# Nanobody variants against a Bilophila ferredoxin-type protein

The starting design was a 119-residue nanobody set against a 4Fe-4S ferredoxin-type domain-containing protein from Bilophila, meeting it with all three CDR loops and part of the framework. Every structure and outcome here reflects a computer prediction of the interface, and none was measured in a laboratory.

Target sequence: MEIKRVHIAYFSPTGTTKRTLRAVAEGFGCSELSETDWGDPKSRAAILKTGPDELVIAGMPVYYGRIPSLFHEGLPLRGEGTPFVPVAVYGNRHYDDAVLELKTLGEAAGCVTLGAAAFVAQHCLNPDMGRGRPDASDLAVMKRFGSALRAKADGLAGSMPPLSVPGAVPYKEYKPTPFAPELLDAETCIRCGLCARTCPVRIIDSETYAVTEPERCLFCFGCVRICPVAVRGPRPEVAPVFAAQMAGLAARCTERREPELFL

Starting binder sequence: EVQLVESGGGLVQAGGSLRLSCAASGFTISARQMGWYRQAPGKQRVVVASINSDDSTWYPDSVKGRFTISRDNAKNTVYLQMNSLKPEDTAVYYCAKSGMINFQFDNHWGQGTQVTVSS

In silico complex, binder last:
């Protein structure tokens, strides 16, 4: 099959999913490359429409064993036989059902799965988990995966063979811990607005920088990571609970996990 | 114990350059956001550069293009290269570590190093 255009579409509040998809796309190699940032509500309001001579590589972080809840009801994507590559990026615990979930949503959008992968990156909530990931070895695997996808696509003479990925239906129950980060030091805040603009669900007030609807928070910590003066984080009254939970998570997840590729 | 020790400050003529260093101990800088702040007499402390764990950087417009933050993870050291210095850059410059230690929000500052720019 001939691929004339590659789309990378990602939800990447801390940037590592975007880096992953760019490396995979580099390995695939195509003169026509576009990017869609699904962290932006305007991008999600528009439907990405694709045909059978295009490739969509879709990437998402893994939150509580699932893709972000924002996408549980569907992707802003309408493929018409489009080859599709679901990519989960996770913080060294496990991807659970996320690859299967994203694959299933891409197929419901009209795509056909060419390949799939799970890659490791630094954990969004616990910076000690997956520290330094993606590293040089990870990036090399991402590029090799891209090249293998190209080779598979070029070698296909007929319909897409079925592809199995790990996971189970019904999907893991989505039960986030409510640690929505707040502005902790208004005096040091430079009122730049970056936190409000980066929030994927736009729940940070543009004048006070307070979280207005904490129940909608995805717990992605994008607002924490983007703050140039680092004044956002868990409130002091919940910080000990957060610290205990993250320490327990790190203690259970000490072994280095490696990329998993499905072709 | 977290320690941040700034050095490299001094007196310089307008248009000159200085390179500040921040030696860190008690933590590893590679997984943390690091920053440089300055405080002129009678003014609030303000950020002039930050660097995230993925080496992405941020600068306010007042110094963008003139200041560059970098890090050397092997030496556990953060740098601020300051070019085209102006008298209004005169301040005490502080290195800062930001974010969480033991999963609690925590900021640490160095003692500061004086930069004086004469015309």
């Amino acid at each position: 099959m001939e691929i004339k255009r590659v789309h990378i579409a990602y939800f990447s509040p801390t940037g590592t999913t975007k880096r992953t998809l760019r490396a995979v796309a580099e390995g695939f190699g195509c003169s026509e490359l576009s990017e869609t940032d699904w962290g932006d509500p305007k991008s999600r309001a528009a439907i990405l429409k694709t045909g059978p001579d295009e490739l969509v590589i879709a990437g998402m972080p893994v939150y509580y064993g699932r893709i972000p809840s924002l996408f549980h009801e569907g992707l802003p994507l309408r493929g018409e036989g489009t080859p599709f590559v679901p990519v989960a990026v996770y913080g060294n615990r496990h991807y659970d059902d996320a690859v299967l979930e994203l694959k299933t949503l891409g197929e419901a959008a009209g795509c056909v799965t060419l390949g799939a992968a799970a890659f490791v990156a630094q954990h969004c909530l616990n910076p000690d988990m997956g520290r330094g990931r993606p590293d040089a070895s990870d990036l090399a695997v991402m590029k090799r995966f891209g090249s293998a996808l190209r080779a598979k696509a070029d070698g296909l003479a007929g319909s897409m063979p079925p592809l199995s990925v790990p996971g189970a239906v019904p999907y893991k129950e989505y039960k986030p811990t409510p640690f929505a980060p707040e502005l902790l030091d208004a005096e040091t805040c430079i009122r730049c607005g970056l936190c409000a603009r980066t929030c994927p669900v736009r729940i940070i007030d543009s004048e006070t920088y307070a979280v207005t609807e904490p129940e909608r928070c995805l717990f992605c910590f994008g607002c924490v990571r983007i703050c140039p003066v680092a004044v956002r984080g868990p409130r002091p009254e919940v910080a000990p609970v957060f610290a205990a939970q993250m320490a327990g998570l790190a203690a259970r997840c000490t072994e280095r996990r490696e990329p998993e590729l499905f072709l | 114990e977290v320690q941040l020790v700034e050095s490299g400050g001094g007196l310089v003529q307008a248009g000159g350059s200085l390179r500040l260093s921040c030696a860190a101990s008690g933590f590893t800088i590679s997984a943390r956001q690091m920053g440089w702040y300055r405080q002129a007499p009678g003014k609030q402390r303000v950020v002039v550069a930050s660097i995230n764990s993925d080496d992405s950087t941020w600068y306010p417009d007042s110094v963008k293009g003139r200041f560059t933050i970098s890090r050397d993870n092997a030496k556990n050291t953060v740098y601020l290269q300051m070019n085209s210095l102006k008298p209004e850059d005169t301040a005490v410059y502080y290195c800062a570590k930001s974010g969480m230690i033991n999963f609690q929000f925590d900021n640490h500052w160095g003692q500061g190093t004086q930069v004086t720019v004469s015309s």

Residues are numbered sequentially along each chain, not by an antibody scheme. The binder gathered around one stretch of the target: its Gln33 and Asn52 hydrogen-bonded to the backbone of target Cys227 and Arg225, respectively, while its Tyr37, Val47, Ser50 and Trp58 covered a patch formed by target Ile190, Leu194, Pro228 and Val229. In CDR3, Met100, Phe103 and Phe105 rested on further nonpolar surface. Binder Ser53 hydrogen-bonded to target Gln122 and Arg225, and binder Arg32 made a salt bridge with target Asp128, close to the like charge of target Arg131.

Each mutant was built on and compared with the baseline, the best design up to that point.

Mutant 1. Trp58Leu and Phe105Val replaced two aromatic binder residues with smaller aliphatic ones. Trp58, in CDR2, had lain against target Ile190, Leu194 and Pro228, and Phe105, in CDR3, against target Leu184 and Val231. The pair was predicted to bind about as well as the baseline and was not kept. Leu58 retained only Ile190, Val105 only Leu184, and the binder shifted. Among other changes, it lost the Arg32 salt bridge and the Asn52 hydrogen bond, while its Tyr37 gained a hydrogen bond to the backbone of target Thr188. The new contacts may have offset the losses.

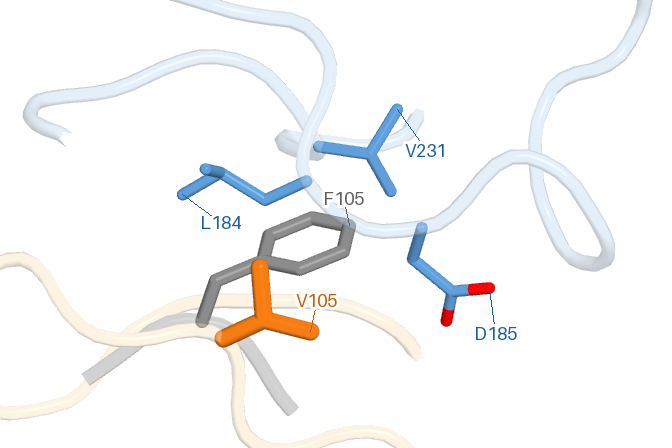
Phe105Val near target Leu184, Asp185 and Val231, with the old binder laid onto the new pose, the old side chain in gray, the new one in orange and target residues in blue. Dashes in these pictures mark polar contacts in a single prediction; the text follows the consensus of the predictions, so the two can differ.

Mutant 2. Trp58Ala left a methyl group in place of the binder ring that had covered target Ile190, Leu194 and Pro228. This edit was expected to hurt, so the baseline stood. The binder could not be placed reliably, but alanine was probably too short to reach a patch that leucine had still partly touched.

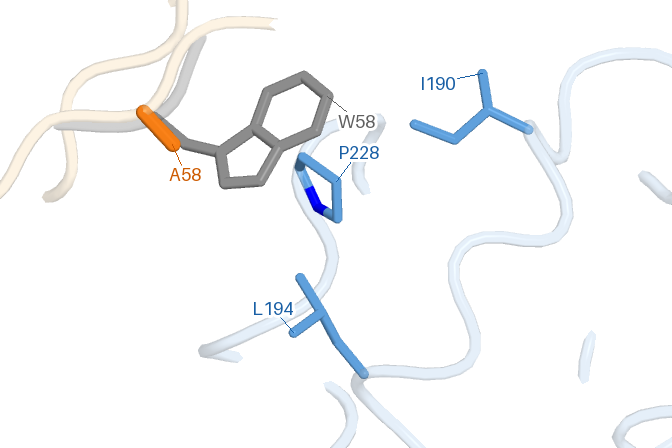
Trp58Ala, overlaid on the baseline pose, with target Ile190, Leu194 and Pro228.

Mutant 3. Asn52Thr changed the CDR2 residue that had hydrogen-bonded to the backbone of target Arg225. The mutant was predicted to bind more weakly and was dropped. No dependable pose emerged. Threonine can also form hydrogen bonds, but its shorter, branched side chain may not have reached the same partner.

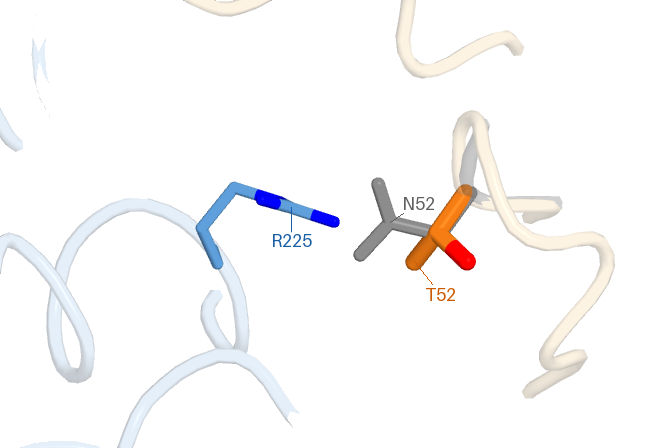
Asn52Thr beside target Arg225, shown on the baseline pose.

Mutant 4. Ala31Glu put a negative charge in CDR1, where alanine had rested against target Arg131. The change was computed to be unfavorable, and Ala31 stayed. With the binder's position uncertain, the contacts gave no explanation. Although glutamate can pair with arginine, target Asp128 was also close, so repulsion or crowding may have outweighed any attraction.

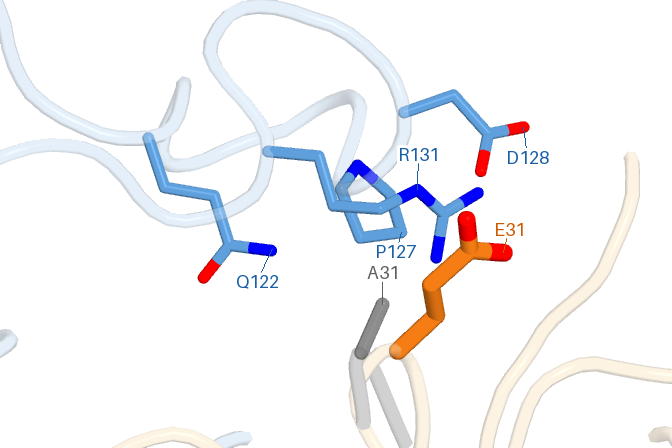
Ala31Glu on the baseline pose, near target Gln122, Pro127, Asp128 and Arg131.

Mutant 5. Asn52Ile and Trp58Arg altered both the CDR2 residue bonded to the backbone of target Arg225 and the one covering target Ile190, Leu194 and Pro228. Together they were expected to hurt, and neither was retained. The prediction settled on no clear arrangement. Isoleucine has no side-chain hydrogen-bonding group, and arginine brings charge to a nonpolar patch, so either or both could have been responsible.

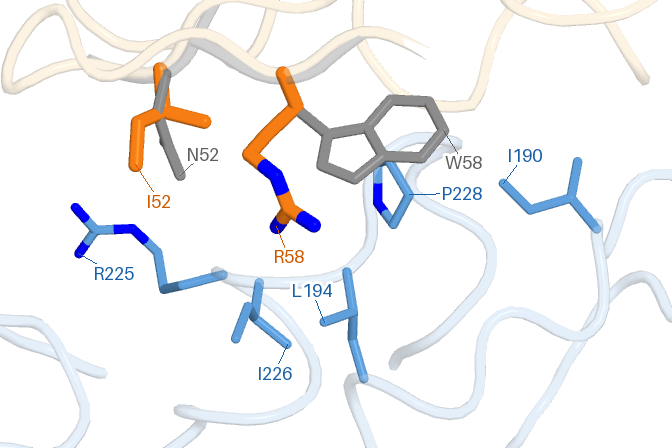
Trp58Arg and Asn52Ile, superposed on the baseline pose, with target Ile190, Leu194, Arg225, Ile226 and Pro228.

Mutant 6. Thr28Lys introduced a long, positive side chain in CDR1, where threonine had only grazed target Arg131. Predicted binding was essentially unchanged, and the baseline remained. The mutant's pose was uncertain, so the result only tentatively suggested that this peripheral position mattered little.

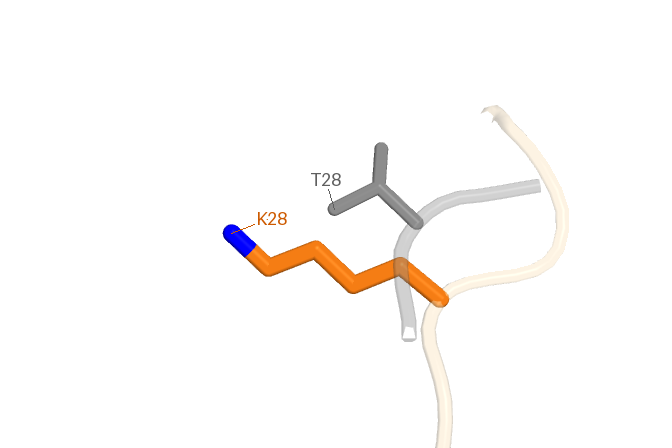
Thr28Lys, with no target residue near enough to be drawn.

Mutant 7. Phe103Val shortened the CDR3 side chain that had leaned on the target's helical residues Phe242, Ala243 and Met246. The binder was predicted to bind more weakly, so phenylalanine was kept. No new contacts could be assigned with confidence. Because valine is also hydrophobic, the likely loss was the reach and broad face of the ring.

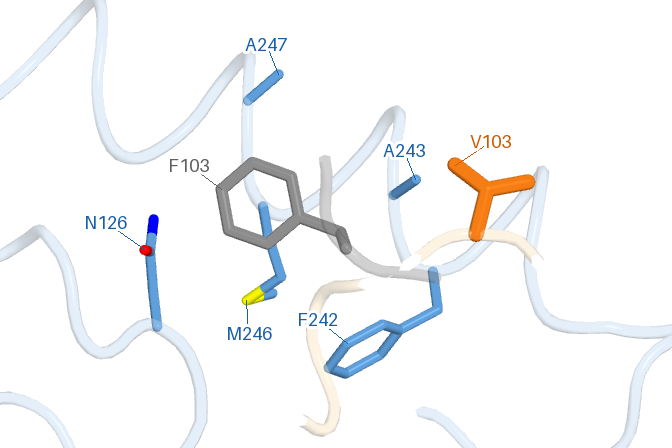
Phe103Val laid onto the baseline pose, with target Asn126, Phe242, Ala243, Met246 and Ala247.

Mutant 8. Phe105Asp placed an acidic residue in CDR3, where the ring had touched target Leu184 and Val231. Computed to be unfavorable, it was set aside. The model offered no trustworthy pose, but burying a carboxylate against nonpolar side chains would plausibly cost more than the hydrophobic valine tried here in mutant 1.

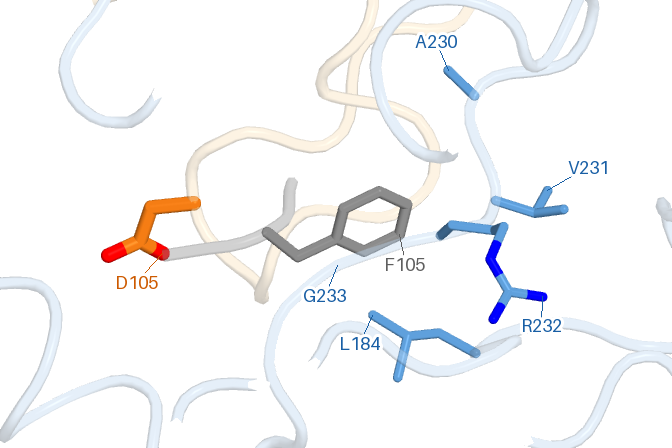
Phe105Asp on the baseline pose, among target Leu184, Ala230, Val231, Arg232 and Gly233.

Mutant 9. Asn52Asp swapped the binder amide at the backbone of target Arg225 for a carboxylate of nearly the same shape. The swap was expected to hurt and was not carried forward. The binding geometry was left unresolved. Asparagine can donate a hydrogen bond to a backbone carbonyl and charged aspartate cannot, which, together with the threonine result, suggested a need for a precisely placed donor.

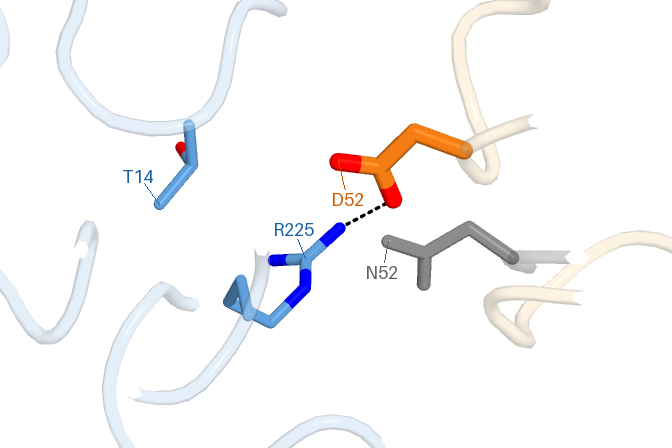
Asn52Asp with target Thr14 and Arg225.

Mutant 10. Trp58His gave the binder a smaller, more polar ring where tryptophan had met target Ile190, Leu194 and Pro228. Weaker binding was predicted, and Trp58 remained. This mutant also lacked a reliable placement. Read alongside the alanine and leucine variants, it implied that nonpolar bulk mattered more here than aromatic character alone.

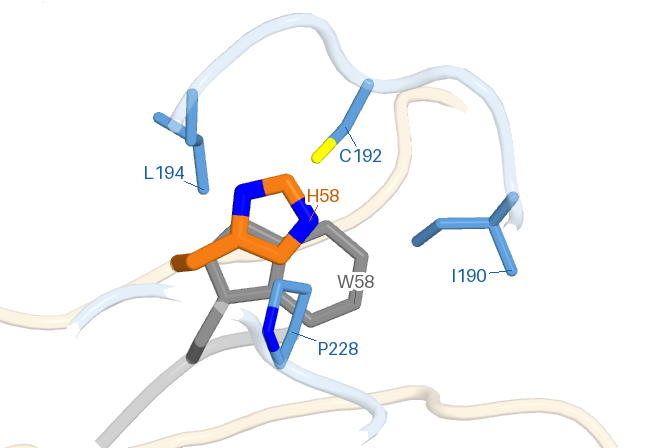
Trp58His with target Ile190, Cys192, Leu194 and Pro228.

Mutant 11. Asn107His changed a CDR3 residue that had made no consistent contact with the target. The mutant was predicted to bind more tightly and became the baseline. His107 hydrogen-bonded to the backbone of target Val229, and binder Ser50 gained a hydrogen bond to the backbone of target Pro228. The imidazole probably reached a loop that the shorter amide had missed, and may have helped seat the binder against it.

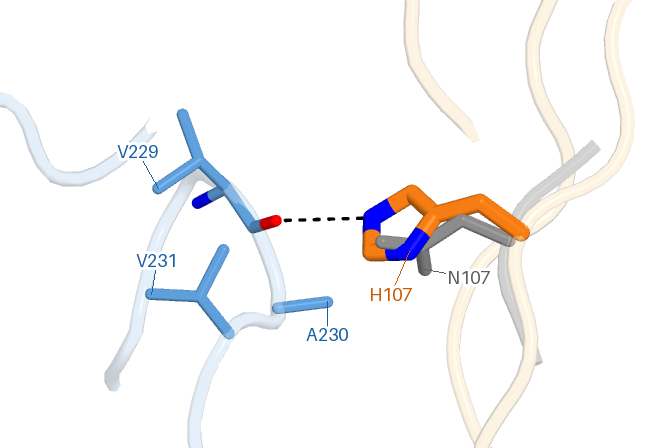
Asn107His beside target Val229, Ala230 and Val231.

Mutant 12. Thr28Ser removed a methyl group from the CDR1 residue that had brushed target Arg131. The edit was computed to be roughly neutral and was not adopted. Ser28 made no lasting target contact. As with lysine, the position appeared too far out on the rim to have much influence.

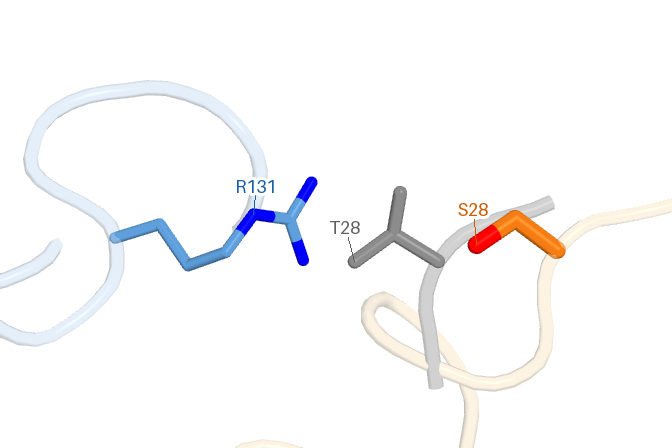
Thr28Ser near target Arg131.

Mutant 13. Ser30Glu and Phe105Leu came together: Ser30, in CDR1, had lightly touched target Arg131, and Phe105, in CDR3, had sat against target Leu184 and Val231. The combination was expected to help, and both edits joined His107 in the baseline. Glu30 still only skimmed Arg131, while Leu105 kept both nonpolar partners. Elsewhere, binder Gln33 gained a hydrogen bond to the backbone of target Pro228, binder Asn102 met target Ala243, and binder Phe103 traded contact with target Asn126 for Pro234. Leucine may have let CDR3 settle more closely, or glutamate may have offset nearby positive charge, but neither edit was tested alone.

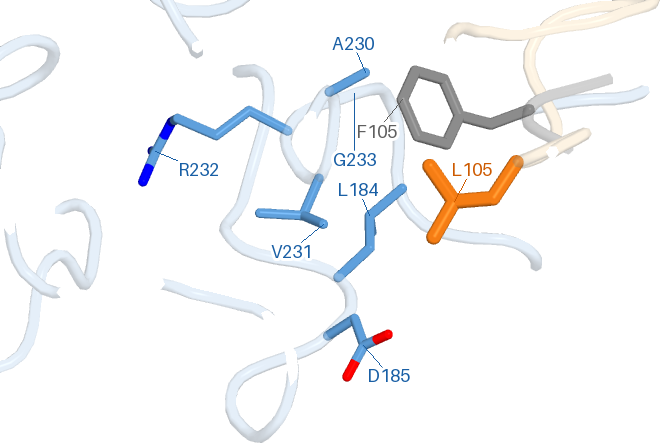
Phe105Leu among target Leu184, Asp185, Ala230, Val231, Arg232 and Gly233.

Mutant 14. Ser98Ile put a branched hydrophobic side chain in CDR3, where serine had scarcely reached target Ala230. This was computed to be favorable and was carried forward. Ile98 nestled against target Val229 and Ala230, although binder Gln33 lost its hydrogen bond to target Pro228. Filling the space beside these nonpolar residues was probably worth more than that bond.

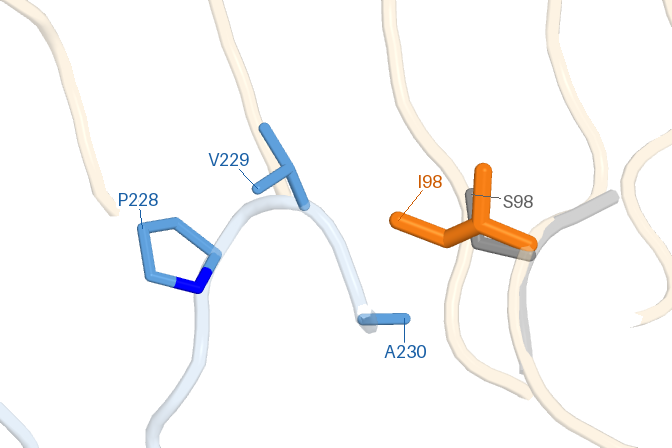
Ser98Ile with target Pro228, Val229 and Ala230.

The best design overall was mutant 14, which carried Ser30Glu, Ser98Ile, Phe105Leu and Asn107His. It was predicted to bind far more tightly than the start, with a confidently modelled interface.

Final binder sequence: EVQLVESGGGLVQAGGSLRLSCAASGFTIEARQMGWYRQAPGKQRVVVASINSDDSTWYPDSVKGRFTISRDNAKNTVYLQMNSLKPEDTAVYYCAKIGMINFQLDHHWGQGTQVTVSS

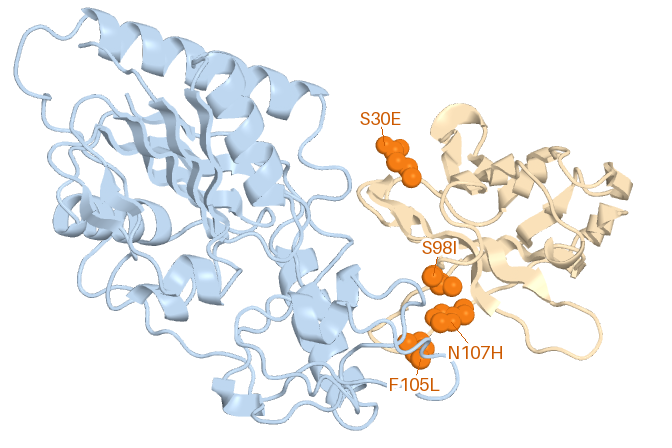
The whole final complex, with the target in pale blue, the binder in pale orange and the side chains that differ from the start as orange spheres.

Against this target, the predictions favored a binder that followed the stretch from target Arg225 to Pro234, offering hydrogen bonds to its backbone and nonpolar cover to its side chains. In the final model, binder Asn52, Gln33, Ser50 and His107 bonded to the backbone of target Arg225, Cys227, Pro228 and Ala230, respectively, with His107 having switched from Val229. Asparagine was preferred at position 52 and histidine at 107; positions 33 and 50 were never varied.

For packing, the predictions favored large hydrophobic rings at binder position 58, over target Ile190 and Pro228, and at 103, among target Leu125, Phe221, Pro234, Phe242, Ala243 and Met246. Aliphatic side chains suited binder positions 98 and 105, although the evidence for Leu105 was shared with Glu30. Position 28 seemed tolerant. The predictions argued against alanine or histidine at 58, valine at 103, threonine at 52, and acidic residues at 31, 52 or 105.